Q: The target is an HxlR-family transcriptional regulator from Bacteroidota.

Target sequence: MEKDICTPTPVYTDCMKQMKGINDTMDILSGKWKIRIIAALTFGPKRFVDLQMIIEGIGSKMLSKELQDLEINGLVKKELIAKRPVSFNYEITAYGQTLNSVVKELATWGNEHRNQIMNKK

Starting minibinder: MSRLEELAEKAREHVEYGVELSDEDYVELFELFIEKLKEIDPEVTIEDIREFPEESAEFYLEEVFPGEEYDDLKEVFLDNVEEIIDLYEESQ

The predicted pose of the binder on its target:
Amino acid sequence: MEKDICTPTPVYTDCMKQMKGINDTMDILSGKWKIRIIAALTFGPKRFVDLQMIIEGIGSKMLSKELQDLEINGLVKKELIAKRPVSFNYEITAYGQTLNSVVKELATWGNEHRNQIMNKK
Amino acid sequence: MSRLEELAEKAREHVEYGVELSDEDYVELFELFIEKLKEIDPEVTIEDIREFPEESAEFYLEEVFPGEEYDDLKEVFLDNVEEIIDLYEESQ
């Protein structure tokens, strides 16, 4: 049963609502790093260097930009903990915590996808 | 036009059209940054900034270069902070 959810049918409005939700999500969480940063912060506040160590392969410039975006969107907050040198503690906000279920579903799907590929022989 | 205003214009051209700033422009940008930073927080050293360059730049830039007219300049500084420090120190 292959419904074309985006054709002009009674299902069309449900397709458009889902696409609007997806588009809004991608406007905020696009790229390969923001979800990983959110996931790391669900385990508690982290310093910049801790995040860089946890998220393998992210550079400091990219991490800085991603943290700025997440802060602007109200998903992460930071607290100054030192000035010489300047250092912040980054923490997921109460609003950012609502992404926990999204992170879990992404992880569940990814694990099942990996199992399907590994078992396809 | 002040040197800061000239650099702000060059930063706008860089962000909008990709026009490159020169090494001299970056050295002067850091000189202006440090001059103002000494007034704000005289105990901060270049070594402090270099240890966490992005966080340091993000923390100080709005106070050093306040206002929307410097948004592109602040972006250029933050994007290139390590290179800017290197160029400044090489010029010493």

A: All structures and binding outcomes here are computed predictions, not measurements.

Q: What does changing the binder by Asp48His + Glu55Asp + Asp79Ser do?

A: It is predicted to be severely damaging. Originally, Asp48 rests against target Arg84 and Pro85, Glu55 hydrogen-bonds to target Tyr90 and the Phe88 backbone, and Asp79 pairs with target Lys65. The candidate has no reliable docked structure, and no single change can be blamed.

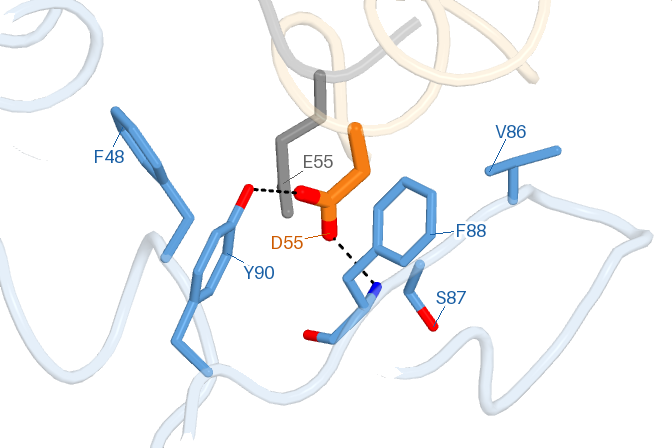
Glu55Asp near target Phe48, Phe88 and Tyr90, with the old side chain gray, the new orange and target residues blue. The close-ups each come from a single predicted structure, whose polar contacts are dashed; the discussion ignores those that don't recur across predictions.

Q: And Glu54His?

A: This is predicted to stabilize the complex and becomes the baseline. In helix 4, histidine gives up glutamate's hydrogen bond to target Ser60 but still lies against Ser60, Lys61 and Ser64. A flat ring may suit that helical surface better.

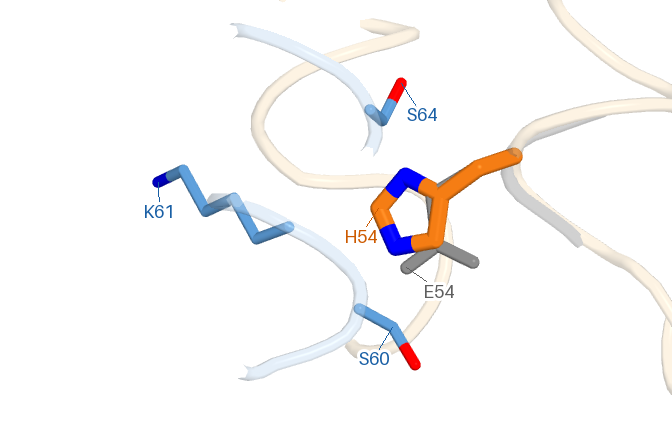
Glu54His beside target Ser60, Lys61 and Ser64.

Q: How does His14Ser + Asp48Glu + Ser56Ile fare?

A: It is predicted to destabilize the complex greatly, leaving no credible placement. Beforehand, His14 has no lasting target contact and Ser56 only grazes target Val86. Isoleucine might crowd that spot, though its effect is not isolated.

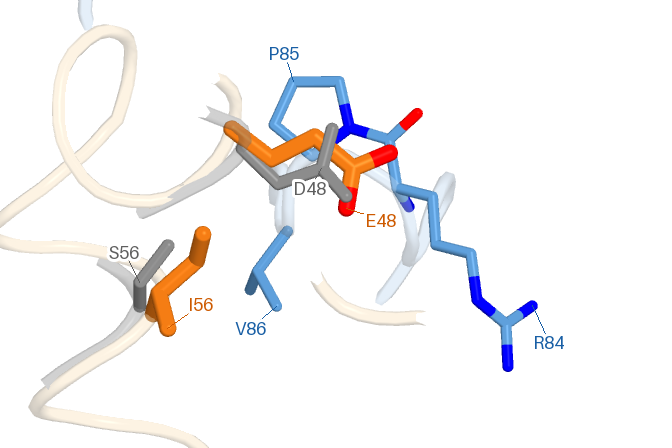
Asp48Glu + Ser56Ile overlaid on the baseline pose, near target Arg84, Pro85 and Val86.

Q: What about His54Tyr + Phe59Tyr?

A: The pair is predicted to be advantageous, and both join the baseline. Tyr54 still meets target Ser60, Lys61 and Ser64, while Tyr59 keeps target Leu80, Lys83, Val86 and Phe88. The larger side chains may cover these patches better, but unchanged partners leave the gain unexplained.

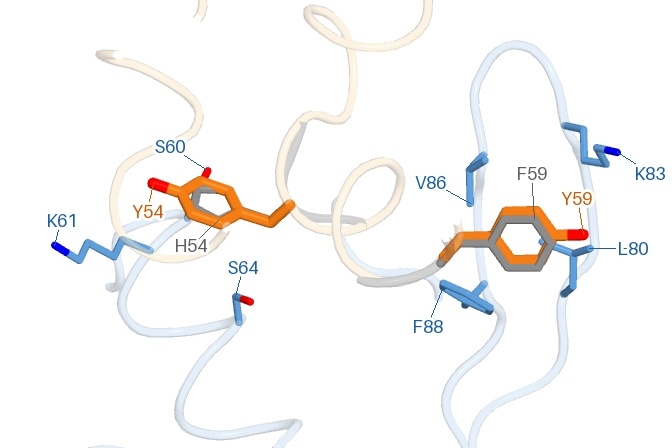
His54Tyr + Phe59Tyr with target Ser60, Lys61, Ser64, Leu80, Lys83, Val86 and Phe88.

Q: Asp48Glu + Ser56Thr?

A: This candidate is predicted to be damaging. Glu48 gains a salt bridge to target Arg84 but leaves Pro85, and Thr56 settles against target Val86. Elsewhere, binder Asp41 loses its bridge to target Lys83, and binder Glu43 and Glu51 lose packing on the same target loop. Those losses may outweigh the gains.

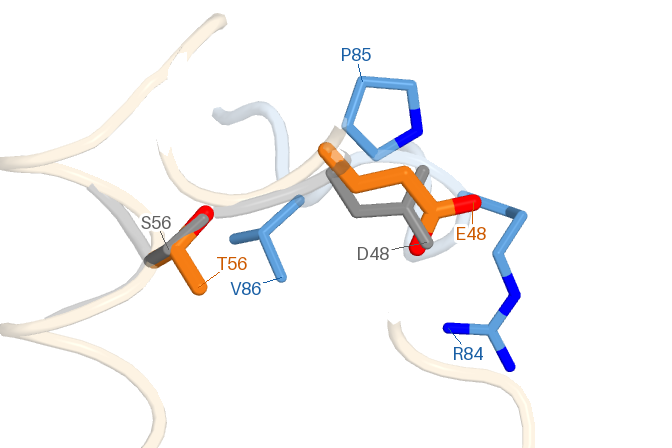
Asp48Glu + Ser56Thr beside target Arg84, Pro85 and Val86.

Q: What happens with Asp41Tyr + Glu58Thr?

A: Together they are predicted to destabilize the complex. Loop residue 41 loses its salt bridges to target Lys83 and Arg84, and Thr58 merely brushes target Lys78, glutamate's former partner. New contacts with target Arg84 apparently cannot make up for removing these acids from a basic surface.

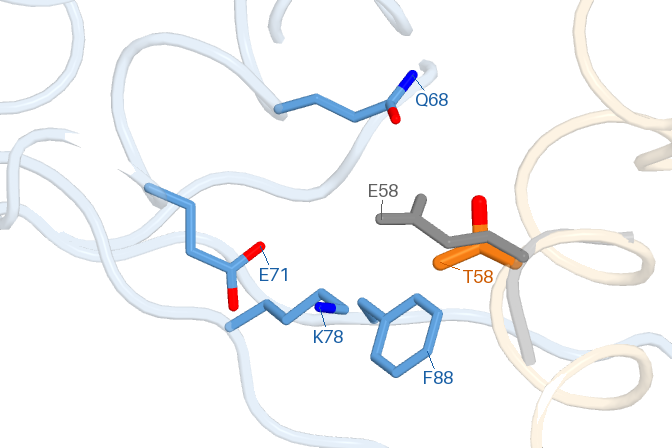
Glu58Thr near target Gln68, Glu71, Lys78 and Phe88.

Q: And Tyr59Glu + Asp79Tyr?

A: That is predicted to be highly damaging. Glu59 pairs with target Lys83 but loses Phe88, and Tyr79, in helix 5, forfeits the bridge to target Lys65. Binder Glu55 also loses its hydrogen bond to target Tyr90. The swap plausibly puts charge where a ring fits, and a ring where charge fits.

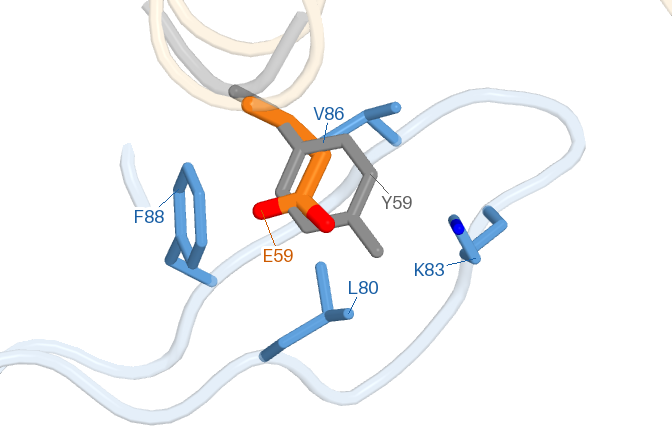
Tyr59Glu among target Leu80, Lys83, Val86 and Phe88.

Q: What does Glu43Tyr do alone?

A: It is predicted to be tolerated, with no real gain, so the baseline keeps Glu43. Tyrosine lies against target Arg84 without the salt bridge, suggesting that this charge pair is dispensable.

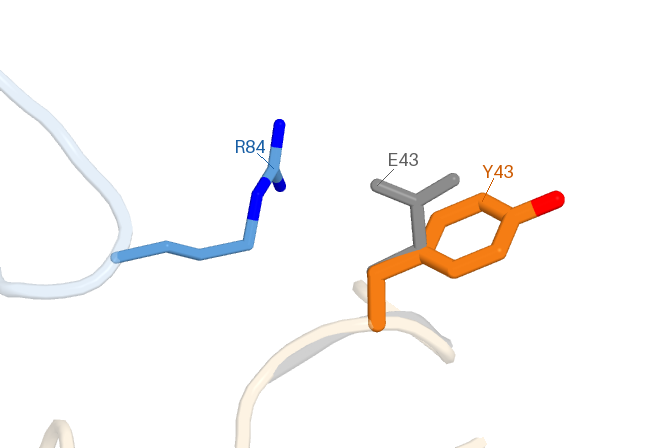
Glu43Tyr beside target Arg84.

Q: How about Tyr54Asp + Tyr60Phe?

A: These changes are predicted to destabilize the complex sharply, and no dependable arrangement emerges. They remove the ring facing target Ser60, Lys61 and Ser64, and the hydroxyl of binder Tyr60, which neighbors target Val86. Either could matter.

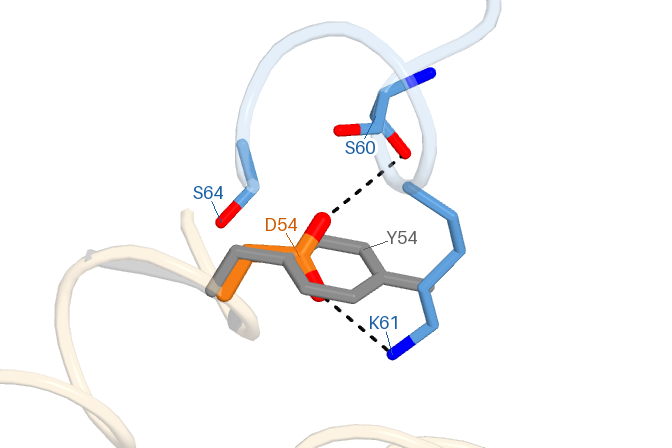
Tyr54Asp beside target Ser60, Lys61 and Ser64.

Q: Glu43Arg + Glu55Met + Tyr60Asp?

A: The combination is predicted to be very damaging. The binder cannot be placed with confidence, so explanations are tentative: Arg43 could repel target Arg84, Met55 cannot reproduce glutamate's hydrogen bonds, and Asp60 would bring charge to the target's nonpolar Val86.

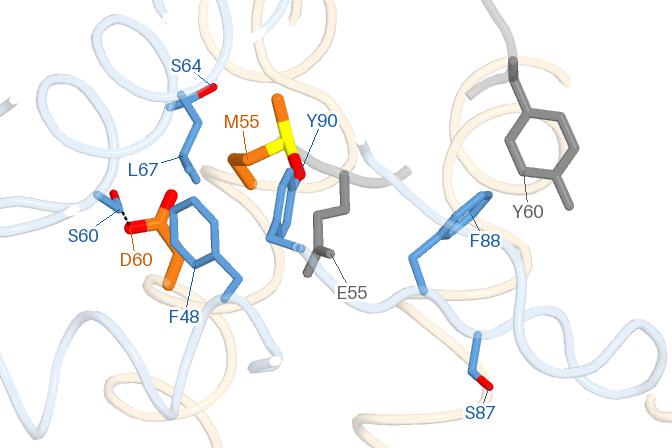
Glu55Met + Tyr60Asp with target Phe48, Ser64, Phe88 and Tyr90.

Q: What comes of Asp41Ser + Glu43Asp + Asp48Phe?

A: This is predicted to destabilize the complex severely, with no trustworthy docking. The original acids surround the target loop carrying Lys83 and Arg84. Removing two and shortening the third probably erodes the charge match.

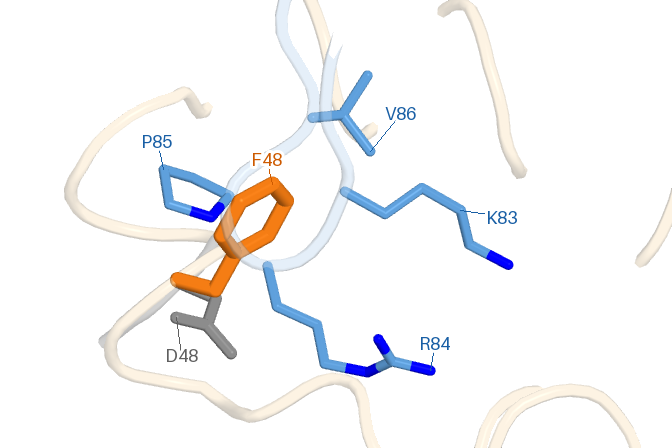
Asp48Phe overlaid on the baseline pose, near target Lys83, Arg84, Pro85 and Val86.

Q: And Glu51Leu + Phe52Asn + Glu58Asp?

A: The trio is predicted to be advantageous and is carried into the baseline. Leu51, in helix 3, keeps the contact with target Pro85 using a nonpolar side chain. Loop residue Asn52 leaves target Val49, retains Pro85 and adds a hydrogen bond to the Val86 backbone. Asp58 still pairs with target Lys78 but no longer sits close to the like-charged Glu71. Any of these could contribute.

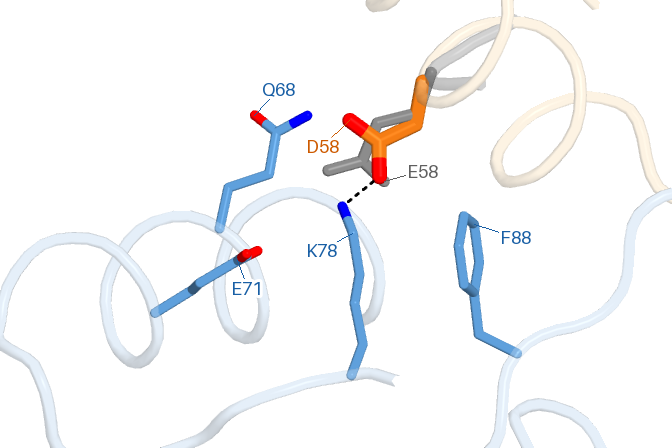
Glu58Asp near target Gln68, Glu71, Lys78 and Phe88.

Q: What about Asn52His?

A: Histidine is predicted to be tolerated, about level with the baseline, which keeps Asn52. It preserves asparagine's contacts and adds a hydrogen bond to target Ser87, but binder Glu55 loses its bond to target Tyr90. The effects may cancel.

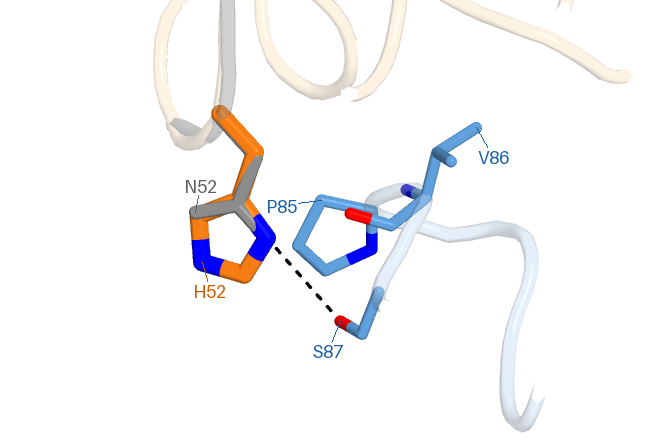
Asn52His beside target Pro85, Val86 and Ser87.

Q: How does Leu51Ile + Tyr59Thr compare?

A: It is predicted to be strongly damaging. Ile51 still touches target Pro85, whereas Thr59 keeps only target Val86, abandoning Leu80, Lys83 and Phe88. The missing ring is the likelier cause, as threonine seems too small to span that patch.

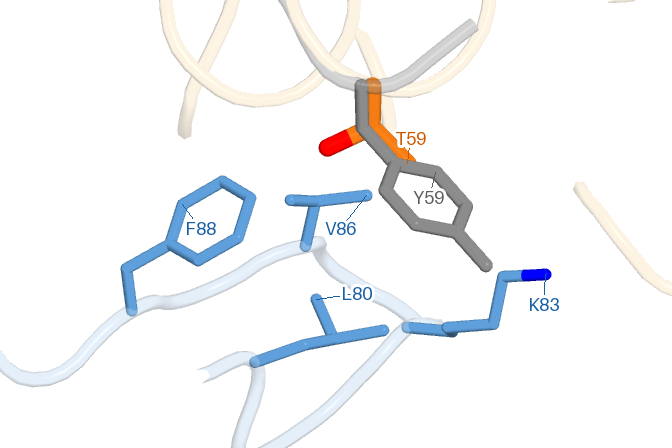
Tyr59Thr among target Leu80, Lys83, Val86 and Phe88.

Q: Tyr54Lys + Asp79Glu?

A: This pair is predicted to destabilize the complex substantially. Lys54 retains tyrosine's neighbors but brings positive charge beside target Lys61. Glu79, although still acidic, loses the salt bridge to target Lys65 and the backbone hydrogen bond to target Lys61, so side-chain length may matter there.

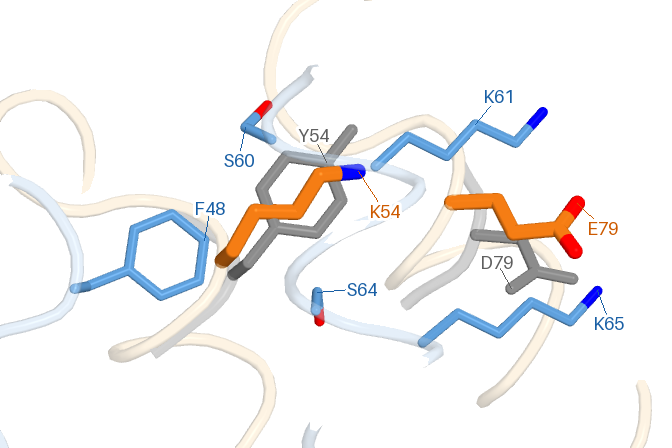
Tyr54Lys + Asp79Glu near target Ser60, Lys61, Ser64 and Lys65.

Q: What does Ser56Lys do?

A: On its own, it is predicted to be severely damaging. Serine sits against target Val86 in the baseline, and with lysine no convincing complex forms. A long, charged side chain probably cannot fit there.

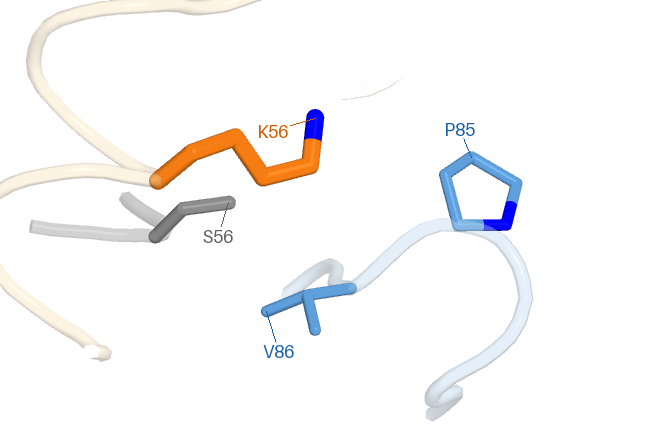
Ser56Lys beside target Pro85 and Val86.

Q: And Tyr54Gln + Glu55Asn + Tyr59Phe?

A: The candidate is predicted to be very damaging, and its placement is uncertain. Position 54 loses its ring, and Asn55 may fall short of target Phe88 and Tyr90. Phe59 makes the same contacts as tyrosine in earlier designs, so it seems the least likely culprit.

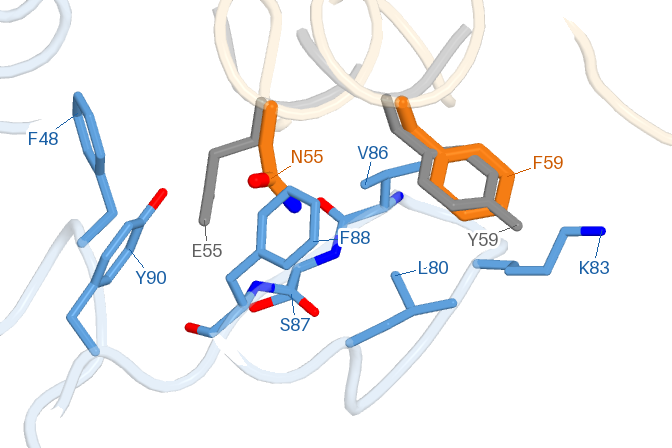
Glu55Asn + Tyr59Phe overlaid on the baseline pose, near target Phe48, Leu80, Phe88 and Tyr90.

Q: What about Glu55Leu?

A: Leucine is predicted to destabilize the complex greatly. It nestles against target Phe48, Val86 and Phe88 but cannot hydrogen-bond to the target's Tyr90 or Phe88 backbone. Other contacts shift, with binder Asp41 and Asp58 losing bridges to target Lys83 and Lys78. Nonpolar contact apparently cannot replace glutamate's polar anchoring.

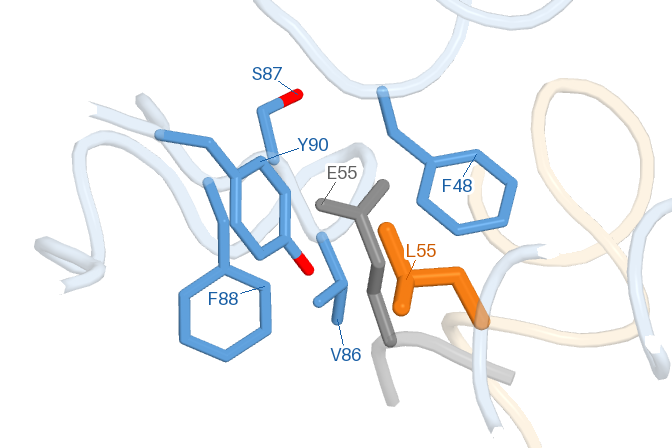
Glu55Leu among target Phe48, Val86, Phe88 and Tyr90.

Q: Which design comes out best overall?

A: The one carrying Glu51Leu + Phe52Asn + Glu54Tyr + Glu58Asp + Phe59Tyr, which together are predicted to stabilize the complex greatly relative to the start.

Its sequence: MSRLEELAEKAREHVEYGVELSDEDYVELFELFIEKLKEIDPEVTIEDIRLNPYESADYYLEEVFPGEEYDDLKEVFLDNVEEIIDLYEESQ

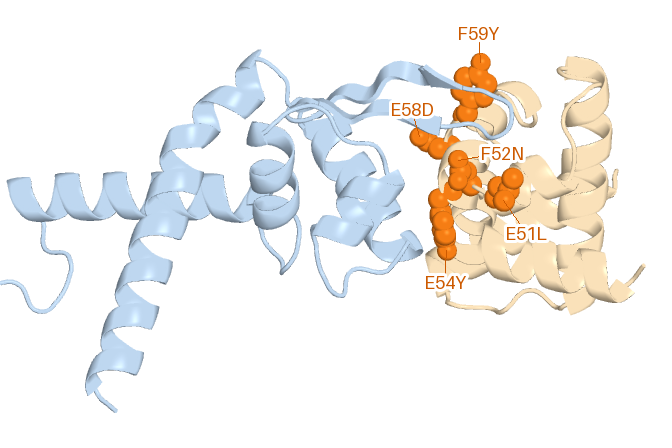
The whole final complex, with the target pale blue, the binder pale orange and side chains that differ from the start as orange spheres.

Q: What does this target want from a binder?

A: The predictions favor an interface centered on binder helix 4: an aromatic ring at 54 against target Ser60, Lys61 and Ser64, glutamate at 55 bonding to target Phe88 and Tyr90, and another ring at 59 spanning target Leu80, Lys83, Val86 and Phe88. Between them, small Ser56 suits the space beside target Val86.

Around this core, they favor aspartates at 41, 58 and 79 facing the target's basic side chains, with Leu51 against target Pro85 and a hydrogen-bonding residue at 52 reaching the target's Val86 backbone. Most of that evidence comes from combined changes. Position 43 accepts either glutamate or tyrosine.

They most directly disfavor lysine at 56 and leucine at 55. Less certainly, they argue against removing the rings at 54 and 59, or stripping several acids from around target Lys83 and Arg84.